# Editing a nanobody against a Bacteroidota ECF sigma factor

The target is an RNA polymerase sigma-70 factor of the ECF subfamily, from Bacteroidota.

Target sequence: MKDQFLKLIAENQGLIYKVCNMYCNNKLDKEDLFQDIVLQLWRSYPVFKGDSKVSTWMYRIAINNAITRLRKETRREKFAGLDDEAFHVAAAGNDNVDEDIAQMYEAIKKLTEVERALTMLYMDDCSYKEIAEILGLSESNVGFKLNRIKAKLRTLINIG

Starting nanobody, numbered sequentially along the chain: QVQLVESGGGLVQPGRSLRLSCAASGYDDFYYVMAWYRQAPGKQRELVASITSNGDIYYADSVKGRFTISRDNGKNTVYLQMNSLKPEDTAVYYCNVANEGYWGQGTQVTVSS

Predicted starting complex, target first:
Amino acid sequence: MKDQFLKLIAENQGLIYKVCNMYCNNKLDKEDLFQDIVLQLWRSYPVFKGDSKVSTWMYRIAINNAITRLRKETRREKFAGLDDEAFHVAAAGNDNVDEDIAQMYEAIKKLTEVERALTMLYMDDCSYKEIAEILGLSESNVGFKLNRIKAKLRTLINIG
Amino acid sequence: QVQLVESGGGLVQPGRSLRLSCAASGYDDFYYVMAWYRQAPGKQRELVASITSNGDIYYADSVKGRFTISRDNGKNTVYLQMNSLKPEDTAVYYCNVANEGYWGQGTQVTVSS
């Protein structure tokens, strides 16, 4: 079981990096989140029967963990007098990303944690059915939310 | 992006040893799993060994007991010590540090009598 799990992680870890890059702004936070996701995947592995795609199972756990972590950090920042302004891309965002991609990435990071997940999955060519399955939403709710997100992103990018 | 530089391959006789190394550099310098794959002519690429940043290791059955993977987290470098080499180990060996779709040129290992 452990060898099978380690092989599965090695072969699919890029998905976990996508989630970490979307929800974390520095190397230490990315490393911590990645390790937490792997631990949660390991804990759920004995009951994963392959009834869904590996990617669906992994996305569900990774995204839920990332959102839970982000919500906890936001509460701590409010108690300490910090706000979301400290949430920046200094360690992850080197200057080799072109300006249009950087604008899109910055706009996506201004979305709510759930909206960010929807956007990431949509950009990864997940179907509405797959997104609904991963996020625990109805397909109609996915469509409704994505339409609102597209409008919000157009506003955030066009202001620049 | 990520640059992967594999080295240490060569032509050796059966029973001999080689040590492969791979340095990863680029945009992100955190890599949780570092892995070695190999691809023989006409075969699919296969996972040989992997090691996590906290030291958990996987080996394919065909190399268990003969190969040892290790890493230097400070240098983002992964190593593969290959002992008791067999002709069936002949392949191009690639390292991989993420599913980012980049594979380097690899390093050729040839084991022939």

Every structure and outcome here comes from computation, and none from measured binding.

## CDR1 and the surface around target Tyr17

Trial 1 makes D28S+F30Y+Y31F+Y32W in the starting nanobody, our incumbent. Binder Asp28 forms a salt bridge with target Lys30, Phe30 packs against target Tyr17, Lys27, Glu31 and Phe34, and Tyr31 grazes target Tyr17. Binder Tyr32 rests on target Phe34, Gln35 and Val38, with a backbone hydrogen bond to Tyr17. The variant is predicted to bind worse. The salt bridge disappears, and although the new Tyr30 hydrogen-bonds to target Tyr17 and Gln35, Trp32 no longer packs on Gln35. Either loss could matter, but the edits cannot be separated.

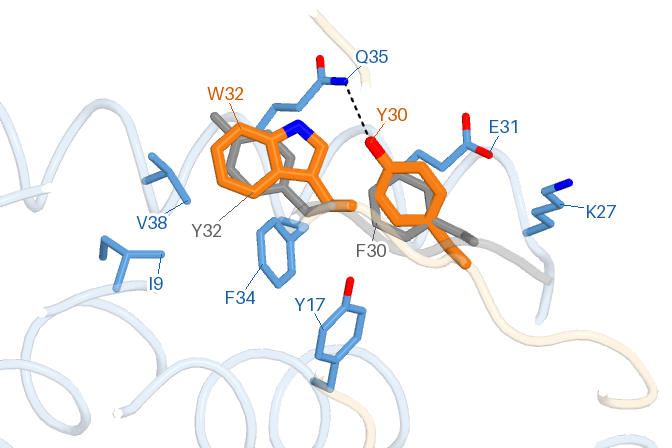
F30Y and Y32W near target Tyr17, Phe34 and Gln35, with old side chains gray, new ones orange and target residues blue. These views use one predicted model apiece and draw its polar contacts as dashes; a bond that most other predictions lack is treated as absent in the text.

Trial 2, Y27L, replaces a binder tyrosine with no steady target contact. Predicted binding is essentially unchanged, so the incumbent stays. Leucine makes no lasting contact either, suggesting that the ring is dispensable.

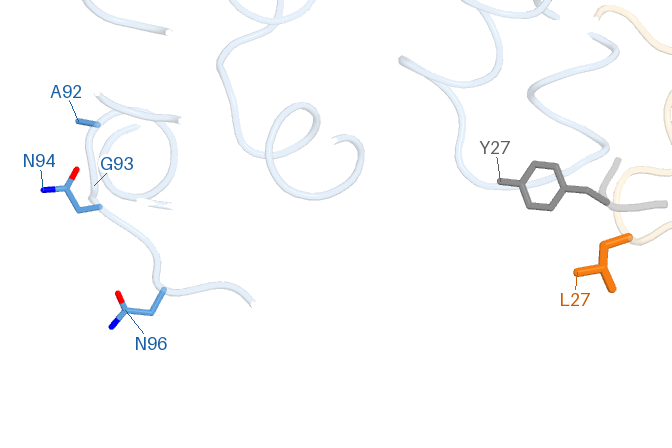
Y27L with target Ala92, Gly93, Asn94 and Asn96.

Trial 3, Y32R, changes the binder tyrosine lying on target Phe34, Gln35 and Val38. The modelled interaction gets much weaker, and no reliable pose emerges. A flexible, charged side chain is probably a poor substitute for a ring on this largely nonpolar patch.

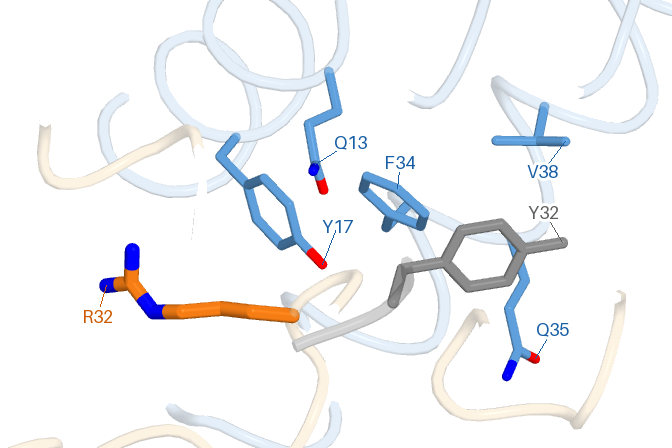
Y32R beside target Phe34, Gln35 and Val38.

## The binder loops and the target's N-terminal stretch

Trial 4 is Y31N+S50G. Binder Tyr31 only brushes target Tyr17, as Ser50 does target Leu6 and Ala10. The pair is predicted to diminish binding sharply, leaving the pose uncertain. Such light contacts do not explain the drop; either edit might disturb the nanobody's own shape.

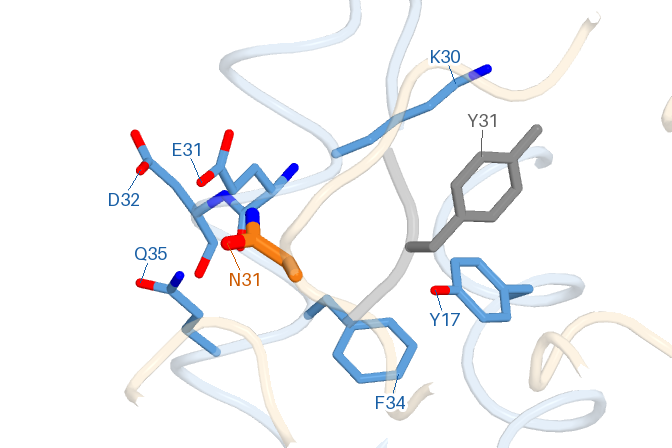
Y31N, laid onto the incumbent's pose, near target Tyr17, Glu31 and Phe34.

Trial 5, F30Q+Y58E, changes two binder aromatics: Phe30, against target Tyr17, Lys27, Glu31 and Phe34, and Tyr58, against target Asp3, Leu6 and Lys7. Predicted binding is far weaker, with no dependable placement. Both packing rings give way to polar chains, and either could be responsible.

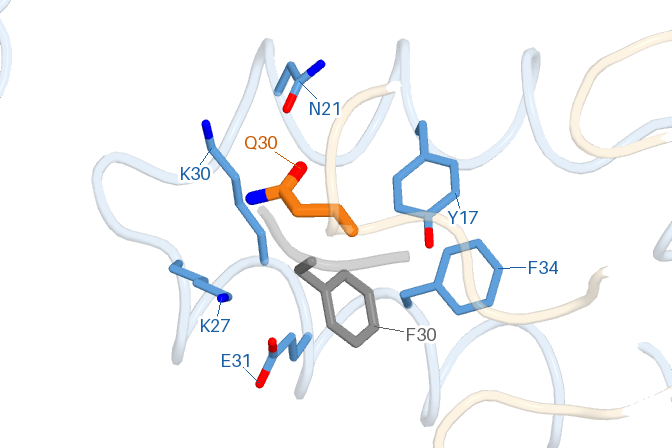
F30Q among target Tyr17, Lys27, Glu31 and Phe34.

In trial 6, Y31F+V33Y, the edits fall on binder Tyr31, at the edge of target Tyr17, and Val33, which packs on target Ala10 and Gln13 and makes a backbone hydrogen bond to the latter. This is predicted to impair binding severely. There is no trustworthy pose to inspect, but tyrosine may be too bulky for the valine's site. Y31F cannot be excluded.

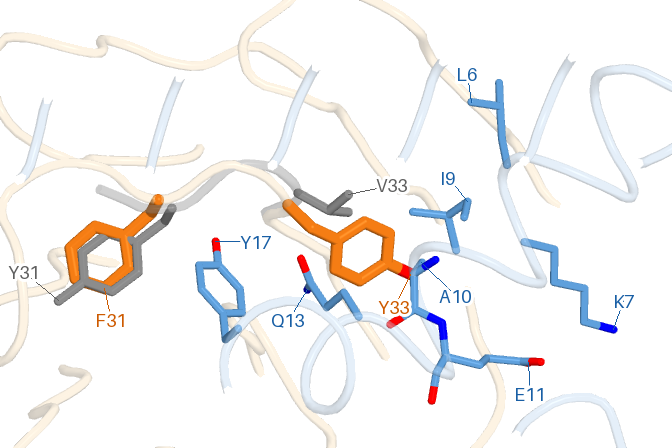
V33Y and Y31F, laid onto the incumbent's pose, with target Ala10, Gln13 and Tyr17.

Trial 7, N99L, alters a CDR3 asparagine that has no persistent target contact. The nanobody is predicted to bind much worse and finds no convincing pose. Lost contacts cannot account for that; perhaps the loop, or the target surface nearby, needs a small polar residue.

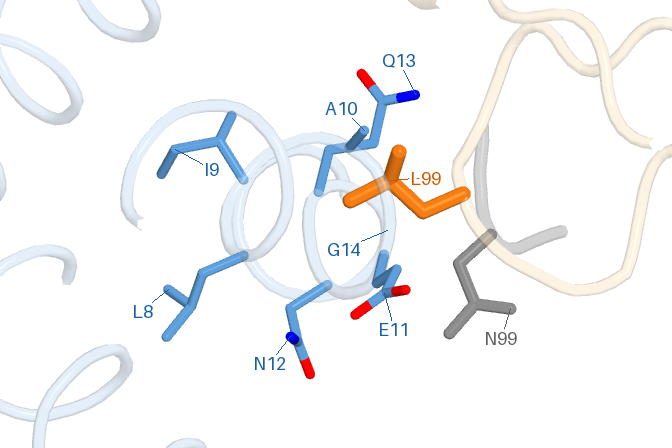
N99L, laid onto the incumbent's pose, beside target Glu11, Asn12, Gln13 and Gly14.

Trial 8, Y32I, returns to the binder ring on target Phe34, Gln35 and Val38. Predicted binding is weaker and the pose is unresolved. Hydrophobicity alone seems insufficient, since branched isoleucine cannot reproduce tyrosine's flat face and reach.

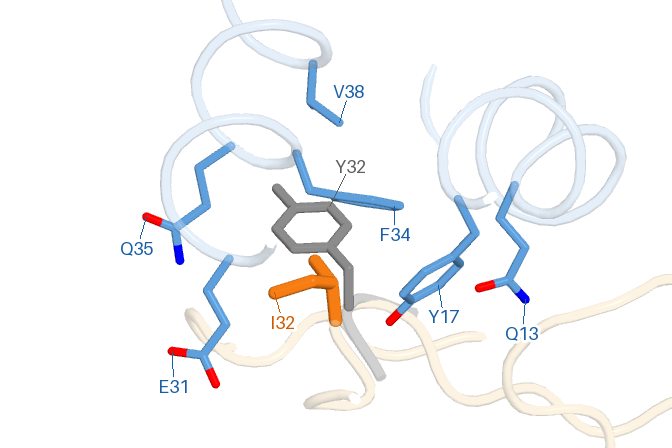
Y32I with target Tyr17, Phe34, Gln35 and Val38.

Trial 9 combines Y27S+Y58I. Binder Tyr27 has no stable target partner, while Tyr58 covers target Asp3, Leu6 and Lys7. The modelled interaction gets far weaker, without a credible pose. Losing the ring at 58 is a plausible cause, though a small residue at 27 could also unsettle CDR1.

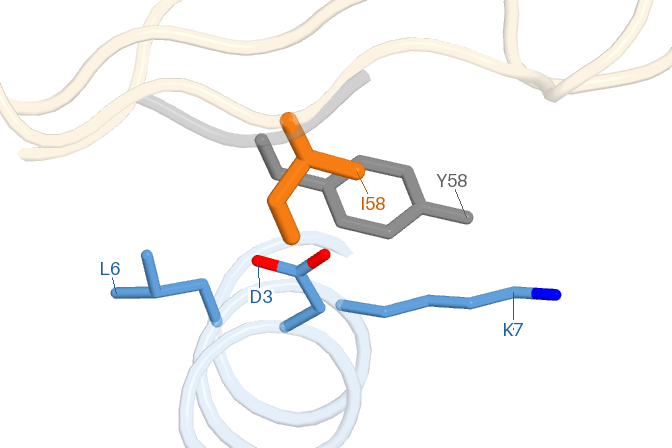
Y58I beside target Asp3, Leu6 and Lys7.

Trial 10, Y27G+V33L, edits binder Tyr27 again, along with Val33, which sits against target Ala10 and Gln13. The combination is predicted to diminish binding greatly, and its placement is uncertain. Glycine could loosen the loop or leucine could crowd the interface; this trial cannot tell which.

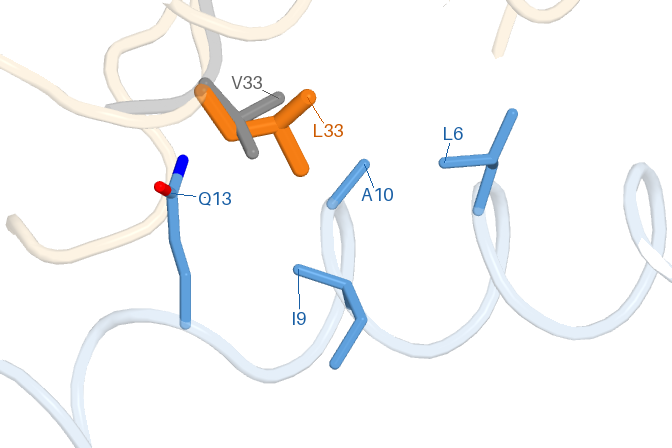
V33L, laid onto the incumbent's pose, among target Leu6, Ile9, Ala10 and Gln13.

Trial 11 is Y58D, at the binder tyrosine spanning target Asp3, Leu6 and Lys7. Predicted binding is much weaker, and no firm pose results. Aspartate probably covers Leu6 poorly and brings negative charge close to Asp3. This isolated edit supports a role for position 58 in trials 5 and 9.

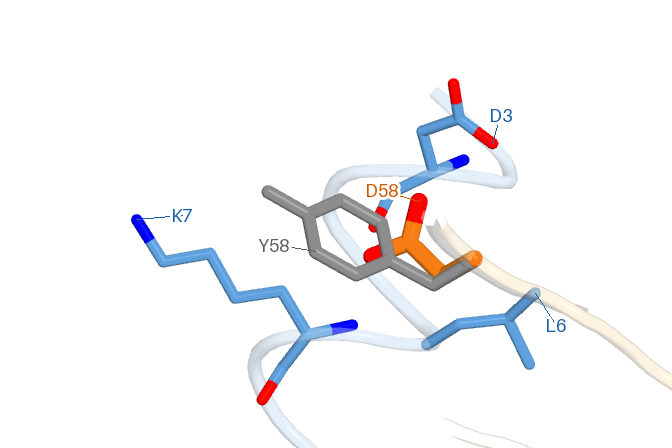
Y58D with target Asp3, Leu6 and Lys7.

## The surface from target Ile9 to Asn21

Trial 12 makes V33L alone, replacing the binder valine on target Ala10 and Gln13. It is predicted to improve binding and becomes the incumbent. Leucine packs on target Ile9 and Ala10 and retains the backbone hydrogen bond to Gln13, so its extra reach apparently fills nonpolar space. Elsewhere, binder Phe30 gains a backbone hydrogen bond to target Tyr17, Asp56 packs on target Lys2, and Asn99 hydrogen-bonds to the backbone of target Glu11. This points to Y27G as the liability in trial 10, perhaps because CDR1 needs support from a sizeable side chain there.

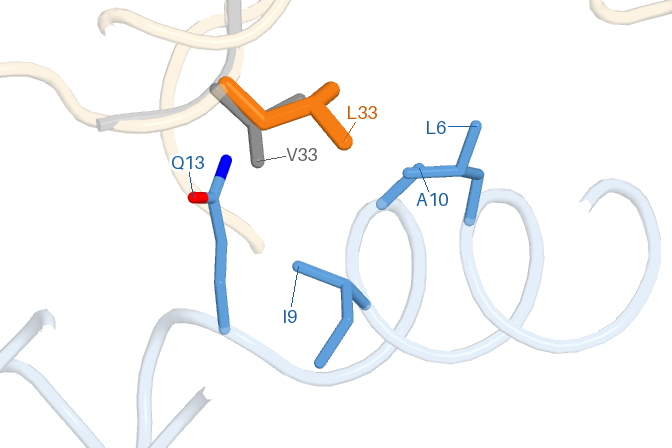
V33L with target Leu6, Ile9, Ala10 and Gln13.

Trial 13 adds Y31L+E100D. Binder Tyr31 skims target Tyr17, and Glu100 packs on target Gly14. The modelled interaction gets stronger, and both edits are carried forward. Yet Leu31 still only skims Tyr17, Asp100 has no steady contact, and binder Asp29 and Phe30 stop packing on target Lys27. The contacts do not explain this gain, and neither edit can claim it alone.

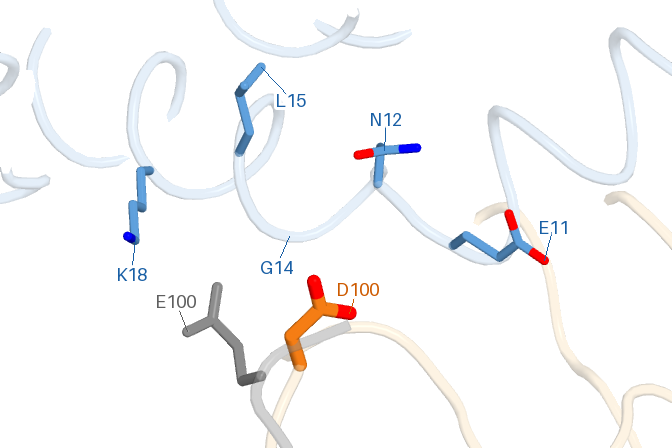
E100D near target Asn12, Gly14 and Lys18.

Trial 14 is D29F+L33T+I57T+N99D. In the incumbent, Asp29 lightly touches target Lys27, Leu33 packs on target Ile9 and Ala10, Ile57 grazes target Asp3 and Leu6, and Asn99 now has no steady contact. The variant is predicted to bind far worse, with no reliable pose, and is set aside. Shorter, polar threonine at 33 may forfeit the nonpolar packing, but any of these edits could contribute.

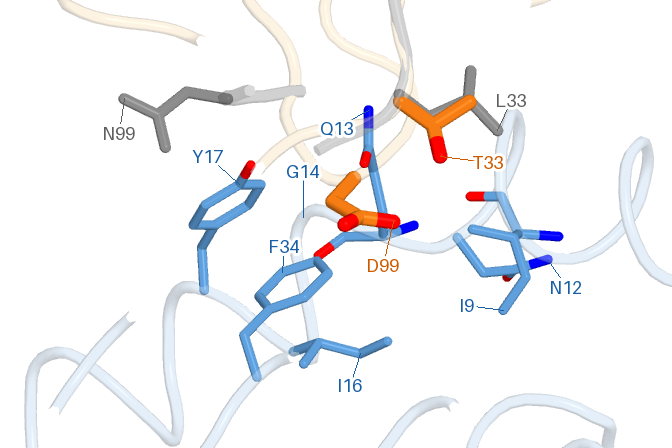
L33T and N99D, laid onto the incumbent's pose, with target Ile9, Asn12, Gln13 and Gly14.

Trial 15 is D29N+S50A+N54S+N99D. Binder Asp29 and Asn54 just brush target Lys27 and Gln35, respectively, while Ser50 and Asn99 lack lasting contacts. The set is predicted to boost binding and is kept. Asn29 packs on target Tyr17 and hydrogen-bonds to target Asn21, whereas Ala50 and Ser54 make no steady contact. Asp99 nestles against target Asn12, Gln13 and Gly14, hydrogen-bonding to their backbone. A carboxylate suits exposed backbone NH groups, which leucine in trial 7 could not satisfy. Positions 29 and 99 are the likeliest contributors, but neither edit is isolated, and N99D did not rescue trial 14.

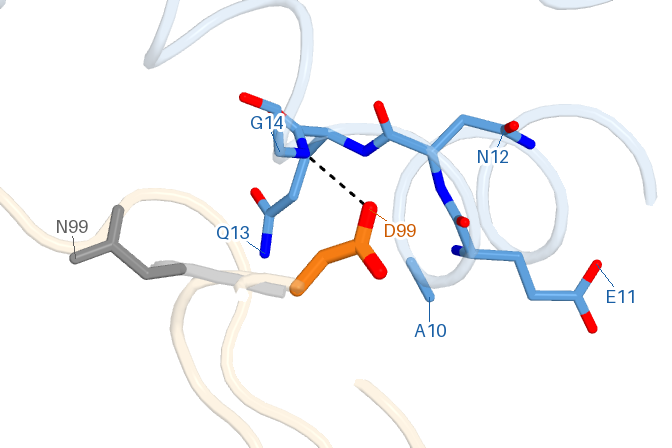
N99D beside target Asn12, Gln13 and Gly14, with the previous binder laid onto the new pose.

## The whole interface

The best design overall comes from trial 15 and carries D29N+Y31L+V33L+S50A+N54S+N99D+E100D. It is predicted to bind far better than the starting nanobody, with a confidently modelled interface.

Final sequence: QVQLVESGGGLVQPGRSLRLSCAASGYDNFLYLMAWYRQAPGKQRELVAAITSSGDIYYADSVKGRFTISRDNGKNTVYLQMNSLKPEDTAVYYCNVADDGYWGQGTQVTVSS

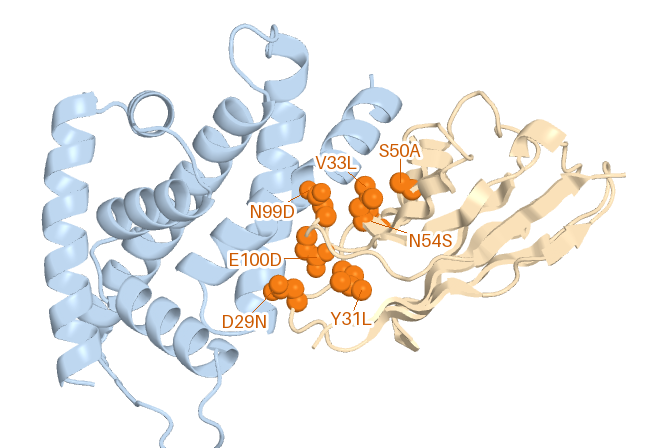
The final complex, with the target pale blue, the binder pale orange and side chains that differ from the start as orange spheres.

The predictions favor aromatic packing at both ends of this helical site. Binder Phe30 and Tyr32 cover the region around target Phe34 and make backbone hydrogen bonds to Tyr17, while binder Tyr58 lies across target Asp3, Leu6 and Lys7. The evidence is firmer for 32 and 58, where single edits were tested. Between the rings, binder position 33 does best with leucine against target Ile9 and Ala10.

Polar contacts complete the modelled interface, with binder Asp99 at the target's Asn12–Gly14 backbone and binder Asn29 at target Asn21. Binder Asp56 and Lys64 form salt bridges with target Lys2 and Asp3, respectively, and binder Leu47 and Ala98 add packing, though these four positions were never varied.

The predictions argue against arginine or isoleucine at binder position 32, aspartate at 58 and leucine at 99. Combined edits also cast doubt on glycine at 27 and on tyrosine or threonine at 33. Even positions with no steady target contact deserve care, since changing them can sharply weaken predicted binding.